Client: How can a nanobody grip a site that mixes greasy side chains, which favor burial, with polar groups that need partners once water is displaced? My target is an ADP-ribosyl cyclase/cyclic ADP-ribose hydrolase from rosids, possibly a single domain of it.

Target: MSVTIPSPMNSMSPQGLSTSSSSTPWWKYDVFLSFRGDDTRRSFTGHLYDALKRKGVLTFRDDENLERGKSISQELLNAIEESRVAIIIFSKNYASSTWCLNELEKIVRSMKEMGLTILPVFYDMDASDVRNQTGPFQNAFDDLEDQFKENLEKVETWRVALREVANLASWPLQNR

Starting binder: EVQLVESGGGLVQAGGSLRLSCVASGISSFSDVVAWYRQPPGNERDWVATILFSVTFYADSVKGRFTVSRDNAKNTLYLQMNSLEPEDTATYYCWDYRKRIWGQGTLVTVSS

Predicted structure:
């Protein structure tokens, strides 16, 4: 069951009496969390979510990621577009999930088109392994190349997205 | 265009304290996601601390010794560094995650 986060428009009312109200917010969330649930939900990501929630930061946590690899819903893709910051928590099994990789692709596109701020976190991972799809990501991408042999352009799109995000400044999170 | 300017670095003995400042100049203010990084001599930049909206995070190596804060009225980001160790010797940089810009850096040297 997804965690419901109040809309920024409902929790913030900065408008005075001087202008007609025009409800055109491009965001509903302060933070979107992209992560591999099996790796981090009960550890780093859970603690991060709780810390953000305690401070009133409107956070979308993708609970469906845990729910058996369902196809990404339009609601999830819209939540990415409607977020101010995306925190991407890279962990050893992140690239084994086409769900996560499709989120990543959308997040990168939203950075370029909408100005979404990306904050990458490396949970017990080297940024170079994410950038180059080596180490824990090697087997994942070998499998993806097999699975998508009729559409290797898609796999390359994911590789490019990983490289681009891995080159951003980040939190190097040591073994948790 | 916006520019970040760090200051407050210098030479300090181990156990000492320094307060670093980073001022955003130009026509825009710091975004809601800002950080301090440091680059030890001959090494890559290491993350030190982040302010994400109202929440702060610290690298394990500085927890309990460093405090990051901001003053929105002065458009300034601070790093209070206490109990300094020689391993804290580095050039310290501020970073704005939305604007993806670095400051010029301020050198901190901690002598034994």
């Amino acid at each position: 069951m997804s965690v419901t986060i109040p809309s920024p428009m409902n929790s913030m009312s900065p408008q005075g009496l001087s202008t007609s109200s025009s409800s055109t917010p491009w965001w509903k969330y302060d933070v979107f969390l992209s992560f591999r649930g099996d790796d981090t939900r009960r550890s780093f990501t859970g603690h991060l979510y709780d810390a953000l929630k305690r401070k009133g930061v409107l956070t979308f946590r993708d609970d469906e990621n845990l729910e058996r690899g369902k196809s990404i819903s339009q609601e999830l893709l819209n939540a990415i577009e409607e977020s101010r910051v995306a925190i991407i928590i890279f962990s050893k099994n992140y690239a084994s999930s086409t769900w996560c990789l499709n989120e990543l692709e959308k997040i990168v596109r939203s950075m370029k088109e909408m100005g979404l701020t990306i904050l990458p976190v490396f949970y017990d991972m080297d940024a170079s392994d994410v950038r180059n799809q080596t180490g824990p990501f090697q087997n994942a991408f070998d499998d993806l190349e097999d699975q998508f042999k009729e559409n290797l352009e898609k796999v390359e799109t994911w590789r490019v997205a990983l490289r681009e995000v891995a080159n951003l400044a980040s939190w190097p999170l040591q073994n948790r | 265009e916006v520019q970040l300017v760090e200051s407050g670095g210098g030479l300090v003995q181990a156990g000492g304290s320094l307060r670093l400042s980073c001022v955003a100049s130009g026509i825009s203010s710091f975004s809601d996601v800002v950080a301090w990084y440091r680059q030890p001599p001959g090494n890559e930049r290491d993350w030190v601390a982040t302010i994400l909206f109202s929440v702060t995070f610290y690298a394990d190596s500085v927890k309990g010794r460093f405090t990051v804060s901001r003053d929105n009225a002065k458009n300034t980001l601070y790093l209070q560094m206490n109990s300094l160790e020689p391993e804290d010797t580095a050039t310290y940089y501020c970073w704005d995650y939305r604007k993806r810009i670095w400051g010029q850096g301020t050198l901190v040297t901690v002598s034994s």

Consultant: That takes matching both shape and chemistry. Every structure and outcome here is a prediction, with no measured affinity behind it. Numbering runs sequentially along each chain, without an antibody scheme. All changes are in the binder, and each variant is compared with its parent, the best design so far.

Client: What consequence do valine 33 to proline in CDR1 and arginine 100 to leucine in CDR3 have?

Consultant: Predicted binding becomes stronger. Both old residues only graze the target, whereas Pro33 rests against its Val85 and Leu119, and Leu100 against its Leu168. The added nonpolar contact plausibly outweighs losses as the pose shifts, including binder Asp32's salt bridge to target Arg84. Both changes carry forward.

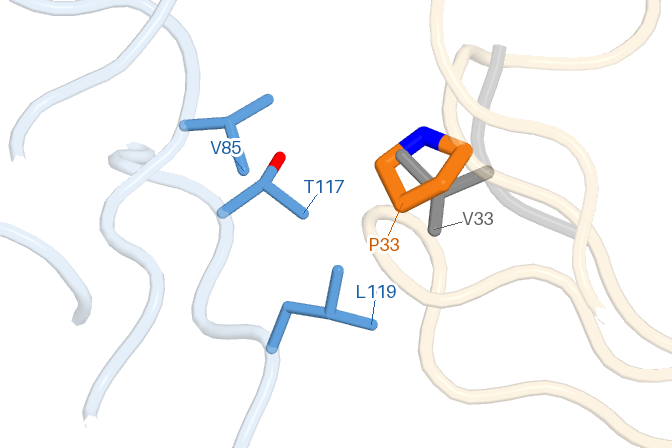
Valine 33 to proline beside target Val85, Thr117 and Leu119, with old side chains gray, new ones orange and target residues blue. Dashes in these pictures mark polar contacts in a single prediction; a bond that most other predictions lack is treated as absent in the text.

Client: With phenylalanine 57 to tyrosine in CDR2 and tyrosine 97 to leucine in CDR3, is binding tighter or looser?

Consultant: Far looser, by prediction, with no reliable pose. In the parent, Phe57 lies against target Leu48 and Trp171, and Tyr97 against target Leu119. Burying a hydroxyl or removing a ring could each be costly.

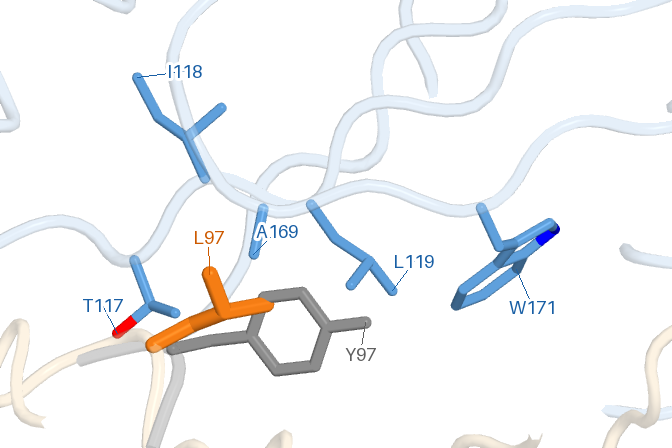
Tyrosine 97 to leucine, overlaid on the parent's pose near target Leu119 and Trp171.

Client: Which way does binding move with threonine 56 to serine in CDR2 and arginine 98 to lysine in CDR3?

Consultant: It stays about flat in the prediction, so the parent stands. Neither residue at 56 steadily touches the target, and lysine preserves both arginine's charge and its packing against target Thr117.

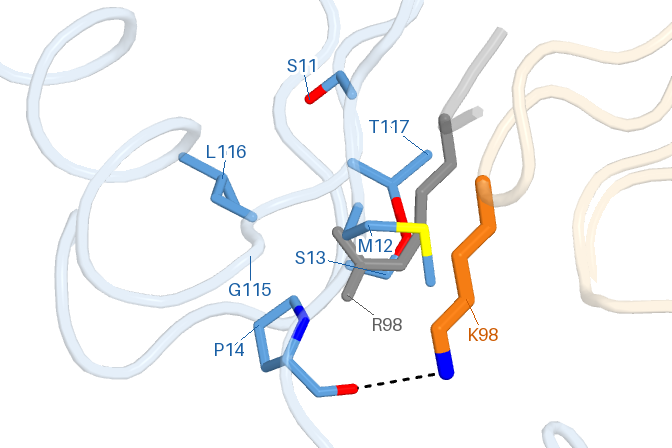
Arginine 98 to lysine near target Gly115 and Thr117.

Client: Are tyrosine 97 to histidine and arginine 98 to asparagine expected to enhance or reduce affinity?

Consultant: They are expected to reduce it. The pose shifts, yet His97 still meets target Leu119, and Asn98 adds a hydrogen bond to target Thr117. The contacts don't explain the decline; the smaller ring or lost charge might.

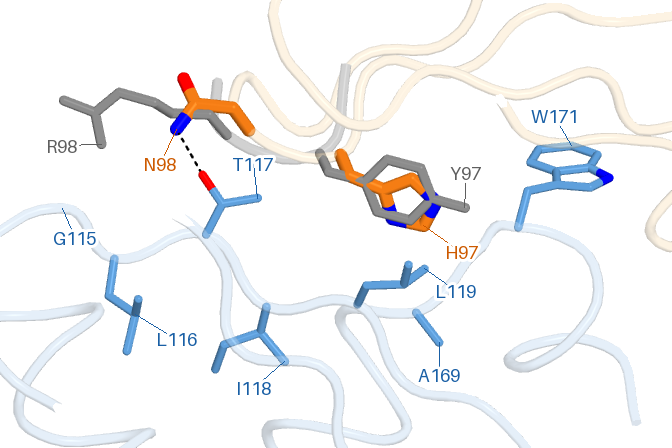
Tyrosine 97 to histidine and arginine 98 to asparagine near target Thr117 and Leu119.

Client: What follows from aspartate 32 to tyrosine in CDR1 and valine 55 to lysine in CDR2?

Consultant: Predicted binding becomes much weaker, and no dependable pose emerges. Asp32 only brushes target Val85, but Val55 nestles against target Leu52 and Lys55. A lysine there may meet repulsion, though the bulky tyrosine could also interfere.

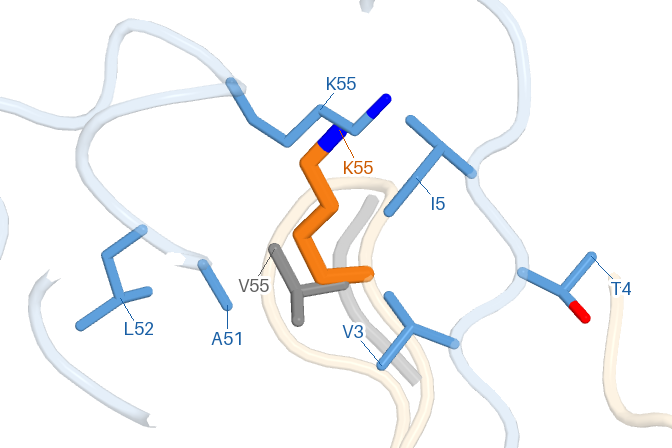
Valine 55 to lysine, overlaid on the parent's pose near target Leu52 and Lys55.

Client: Do proline 33 to arginine and, in CDR2, leucine 52 to glutamine tighten or loosen binding?

Consultant: They loosen predicted binding greatly, leaving the pose uncertain. The original residues cover the target's Val85, Leu119 and Ile87, nonpolar strand residues that probably offer charged or polar replacements nothing in return for shedding water.

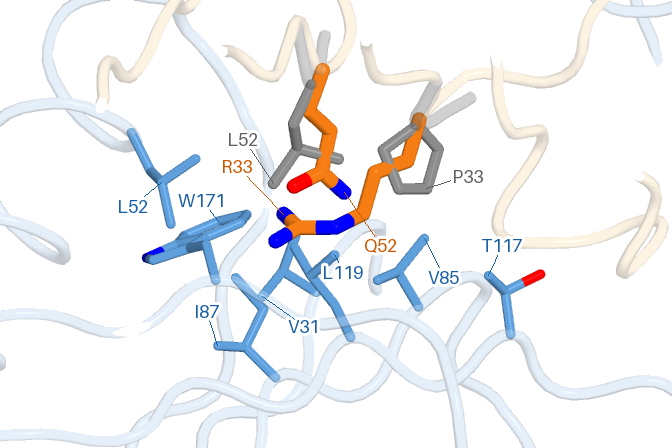
Proline 33 to arginine and leucine 52 to glutamine, overlaid on the parent's pose near target Val85, Ile87 and Leu119.

Client: Where does binding go with aspartate 32 to asparagine and leucine 100 to isoleucine?

Consultant: Sharply downward, as modelled. Asn32 remains peripheral, while the shifted binder loses its contacts from position 100 to target Leu168 and from position 52 to target Ile87. Isoleucine branches nearer the backbone, which may spoil the fit.

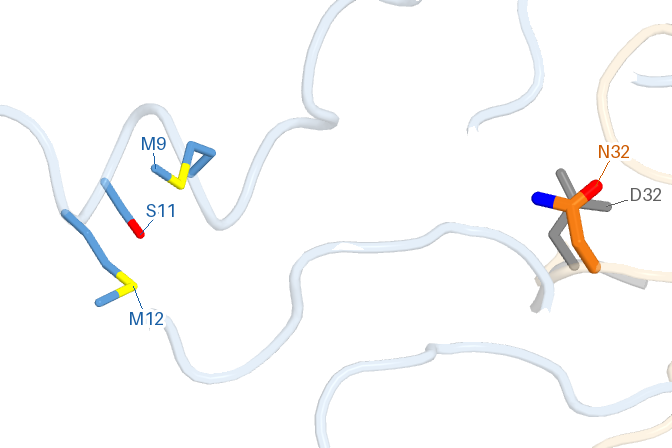
Aspartate 32 to asparagine near target Met9, Ser11 and Met12.

Client: Should phenylalanine 30 to isoleucine in CDR1 and serine 54 to threonine in CDR2 enhance or reduce affinity?

Consultant: They are expected to do neither, and the parent stays. Position 30 has no lasting contact either way, and Thr54 merely skims target Lys55. A shift trades contact with target Ile87 for Pro33 packing against target Thr117, perhaps evenly.

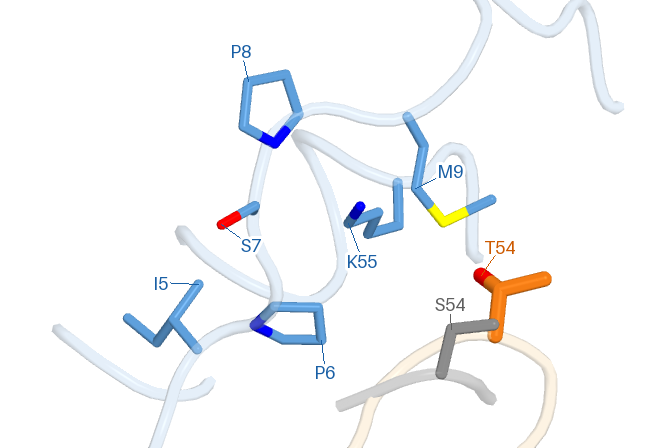
Serine 54 to threonine near target Pro6, Ser7 and Lys55.

Client: What is the effect of serine 54 to glycine with arginine 98 to lysine?

Consultant: Predicted binding becomes stronger, and this variant becomes the parent. Lys98 keeps its packing on target Thr117 and hydrogen-bonds to the target's Gly115 backbone. The pose shifts so that binder Thr50 and Tyr97 hydrogen-bond to target Trp171, though Pro33 releases target Leu119 and binder Leu52 releases target Ile87. Gly54 makes no steady contact but may let its loop settle differently. The lysine appeared earlier in a neutral pair, so the gain may depend on glycine or the combination.

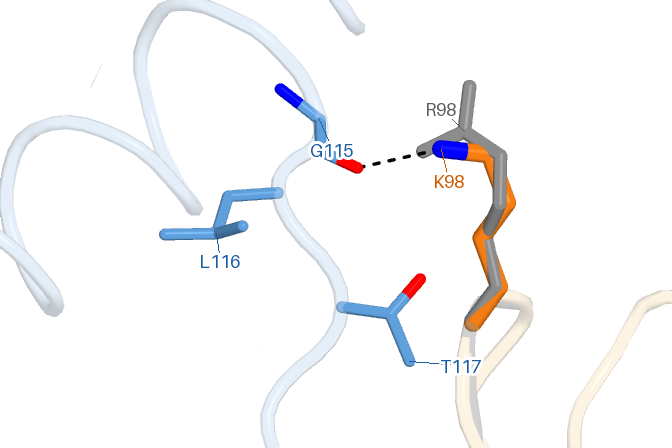
Arginine 98 to lysine beside target Gly115, Leu116 and Thr117.

Client: Is binding tighter or looser with phenylalanine 53 to asparagine and phenylalanine 57 to methionine, both in CDR2?

Consultant: Much looser, the prediction says. Phe53 spans target Asp30, Val31, Val57, Arg84 and Val85; asparagine retains just Val57 and a hydrogen bond to Arg84. Met57 reaches target Leu48 but misses Trp171, whose hydrogen bonds also vanish. Binder Asp32 regains its salt bridge, apparently poor compensation for the rings.

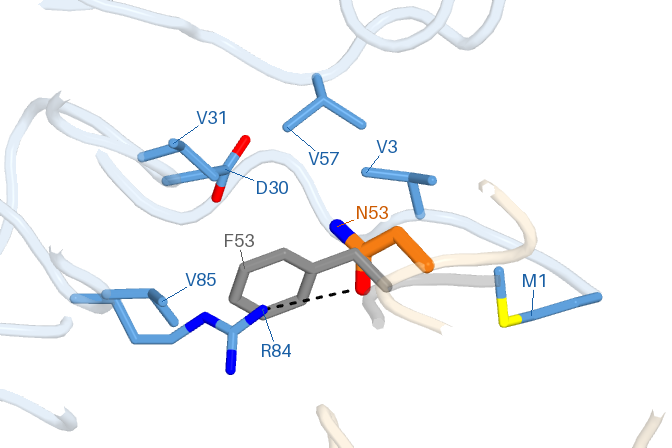
Phenylalanine 53 to asparagine among target Val31, Val57, Arg84 and Val85.

Client: Which direction does binding take with leucine 52 to arginine and phenylalanine 53 to tyrosine?

Consultant: Steeply downward in the prediction, without a trustworthy pose. Arginine replaces a nonpolar contact with target Val85 and may bring positive charge toward target Arg84. The tyrosine's hydroxyl might also crowd the space Phe53 fills.

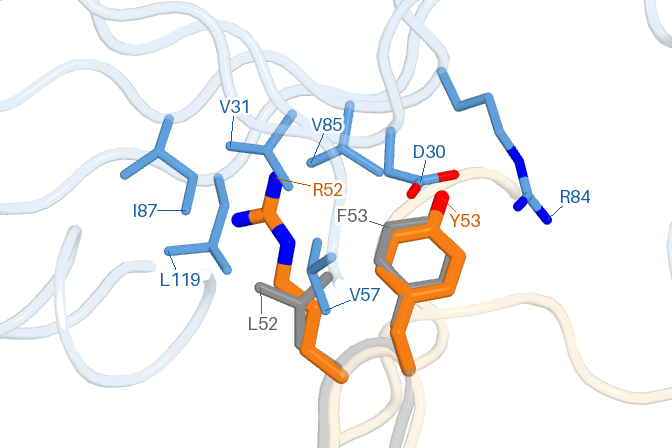
Leucine 52 to arginine and phenylalanine 53 to tyrosine, overlaid on the parent's pose near target Val31, Arg84 and Val85.

Client: Would valine 55 to tyrosine with phenylalanine 57 to leucine be enhancing or reducing?

Consultant: Reducing is the expectation. Tyr55 exchanges target Lys55 for Leu48, Ala51 and Leu52 on the target's helix, but Leu57 has no stable contact. The pose moves and the hydrogen bonds to target Trp171 break, suggesting the new ring cannot replace the old.

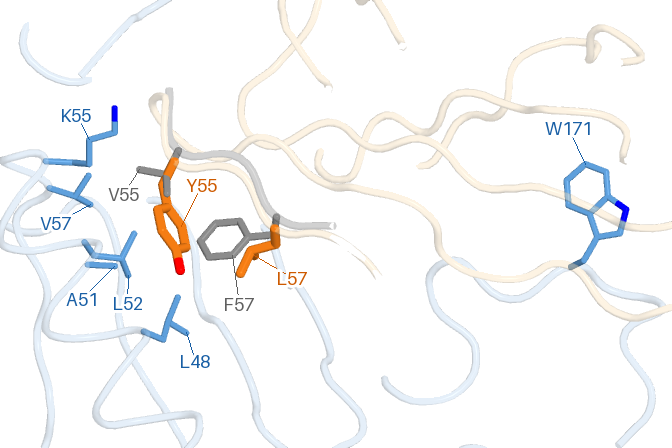
Valine 55 to tyrosine and phenylalanine 57 to leucine near target Leu48, Leu52 and Trp171.

Client: What do threonine 50 to serine in CDR2 and leucine 100 to histidine do?

Consultant: Computed binding becomes far weaker. Ser50 keeps threonine's packing and hydrogen bond with target Trp171, and His100 still meets target Leu168, so the contacts leave this unexplained. Losing a methyl group or placing a polar ring against leucine could matter.

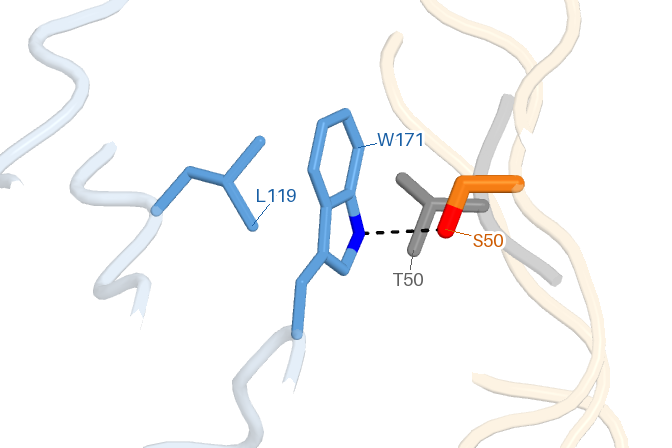
Threonine 50 to serine beside target Leu119 and Trp171.

Client: Does the variant with valine 55 to phenylalanine and lysine 98 to tyrosine bind more tightly or more loosely?

Consultant: Far more loosely, as computed. Phe55 adds packing against target Ala51 and Leu52, and Tyr98 lies against target Gly115 and Thr117. But the binder shifts, losing its hydrogen bonds to Gly115 and Trp171. The extra bulk seems to disturb the fit.

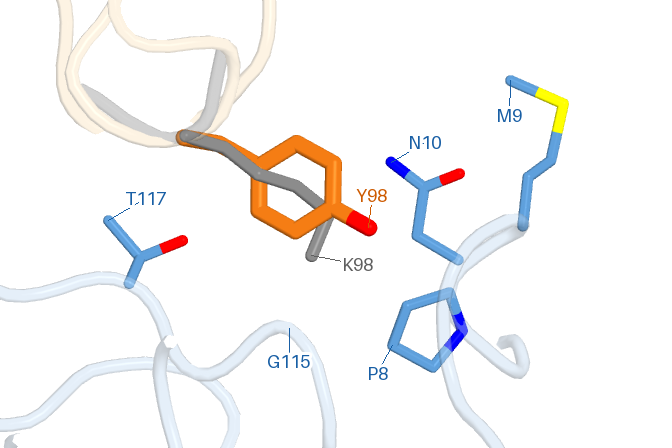
Lysine 98 to tyrosine near target Gly115 and Thr117.

Client: How does binding move with phenylalanine 57 to histidine and tyrosine 97 to asparagine?

Consultant: Far downward in the prediction, with no convincing pose. Both parent rings engage target Trp171, and smaller, more polar residues probably cover target Leu48 and Leu119 poorly.

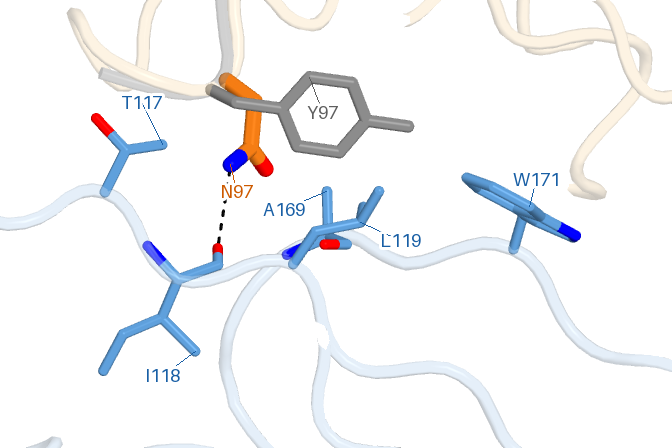
Tyrosine 97 to asparagine near target Leu119 and Trp171.

Client: Are threonine 50 to leucine and tyrosine 97 to serine likely to enhance or reduce affinity?

Consultant: They are expected to reduce it greatly. Leu50 touches target Trp171 but has no hydroxyl to bond with it. Ser97 loses both Trp171 and Leu119 on the target, presumably for lack of reach, and binder Lys98 slips off target Thr117.

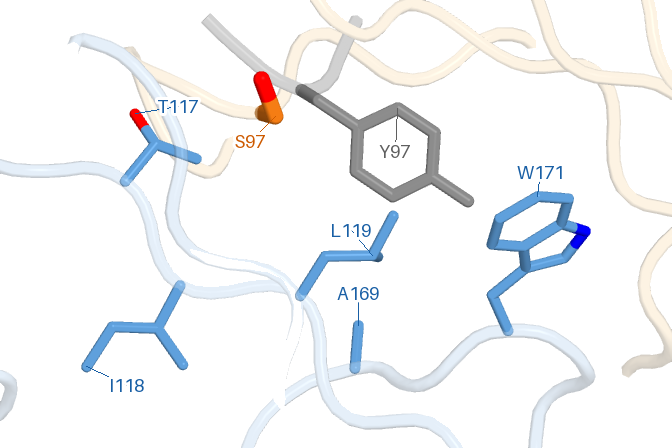
Tyrosine 97 to serine near target Thr117, Leu119 and Trp171.

Client: What results from leucine 52 to asparagine and tyrosine 97 to aspartate?

Consultant: Predicted binding becomes much weaker, in a different pose. Asn52 hydrogen-bonds to the target's Gly56 backbone, and Asp97 forms a salt bridge with target Lys55. These apparently cannot replace the packing against target Val85 and Leu119.

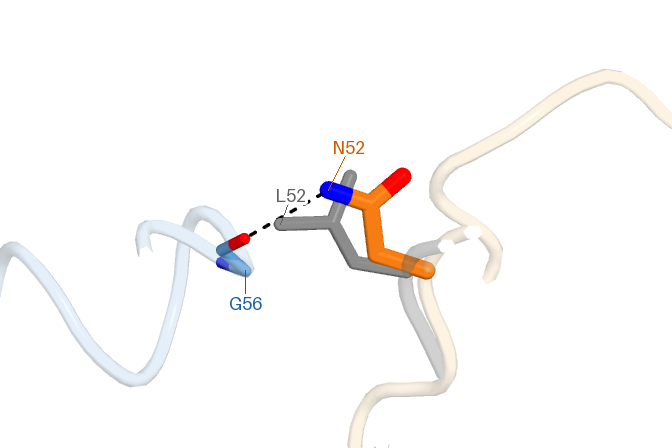
Leucine 52 to asparagine near target Gly56, with the parent overlaid on the new pose.

Client: Which design comes out best overall?

Consultant: The one carrying Pro33, Gly54, Lys98 and Leu100. Its predicted binding is far better than the starting binder's, with a confidently modelled interface.

Final binder: EVQLVESGGGLVQAGGSLRLSCVASGISSFSDPVAWYRQPPGNERDWVATILFGVTFYADSVKGRFTVSRDNAKNTLYLQMNSLEPEDTATYYCWDYKKLIWGQGTLVTVSS

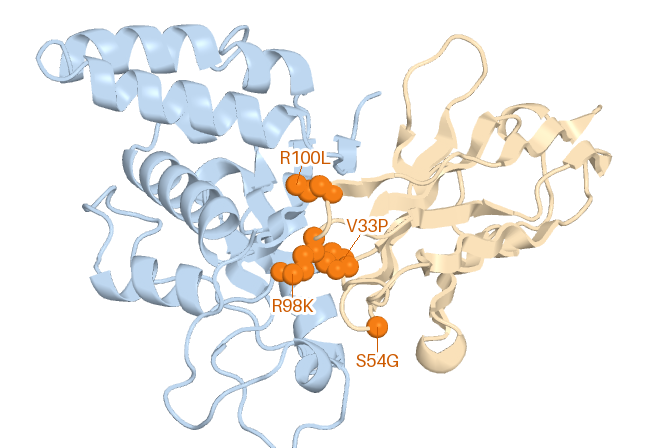
The final complex, with the target pale blue, the binder pale orange and changed side chains as orange spheres.

Client: What does this target want from a binder?

Consultant: Since changes come in pairs, individual roles are inferred. The predictions favor phenylalanine at binder 53, over target Val31, Val57 and Val85, and at 57, against target Leu48 and Trp171. They favor Thr50 and Tyr97, which combine packing with hydrogen bonds to target Trp171, and nonpolar residues of modest size at 33, 52, 55 and 100. Position 98 suits a long, positive side chain, with glycine at 54. Binder Tyr37, Trp47, Trp95 and Trp102, all untested, cover the target's stretch from Ala169 to Pro172. Avoid polar replacements for the nonpolar contacts, bulk at 55, shrinking Tyr97, and trading aromatic packing for a salt bridge.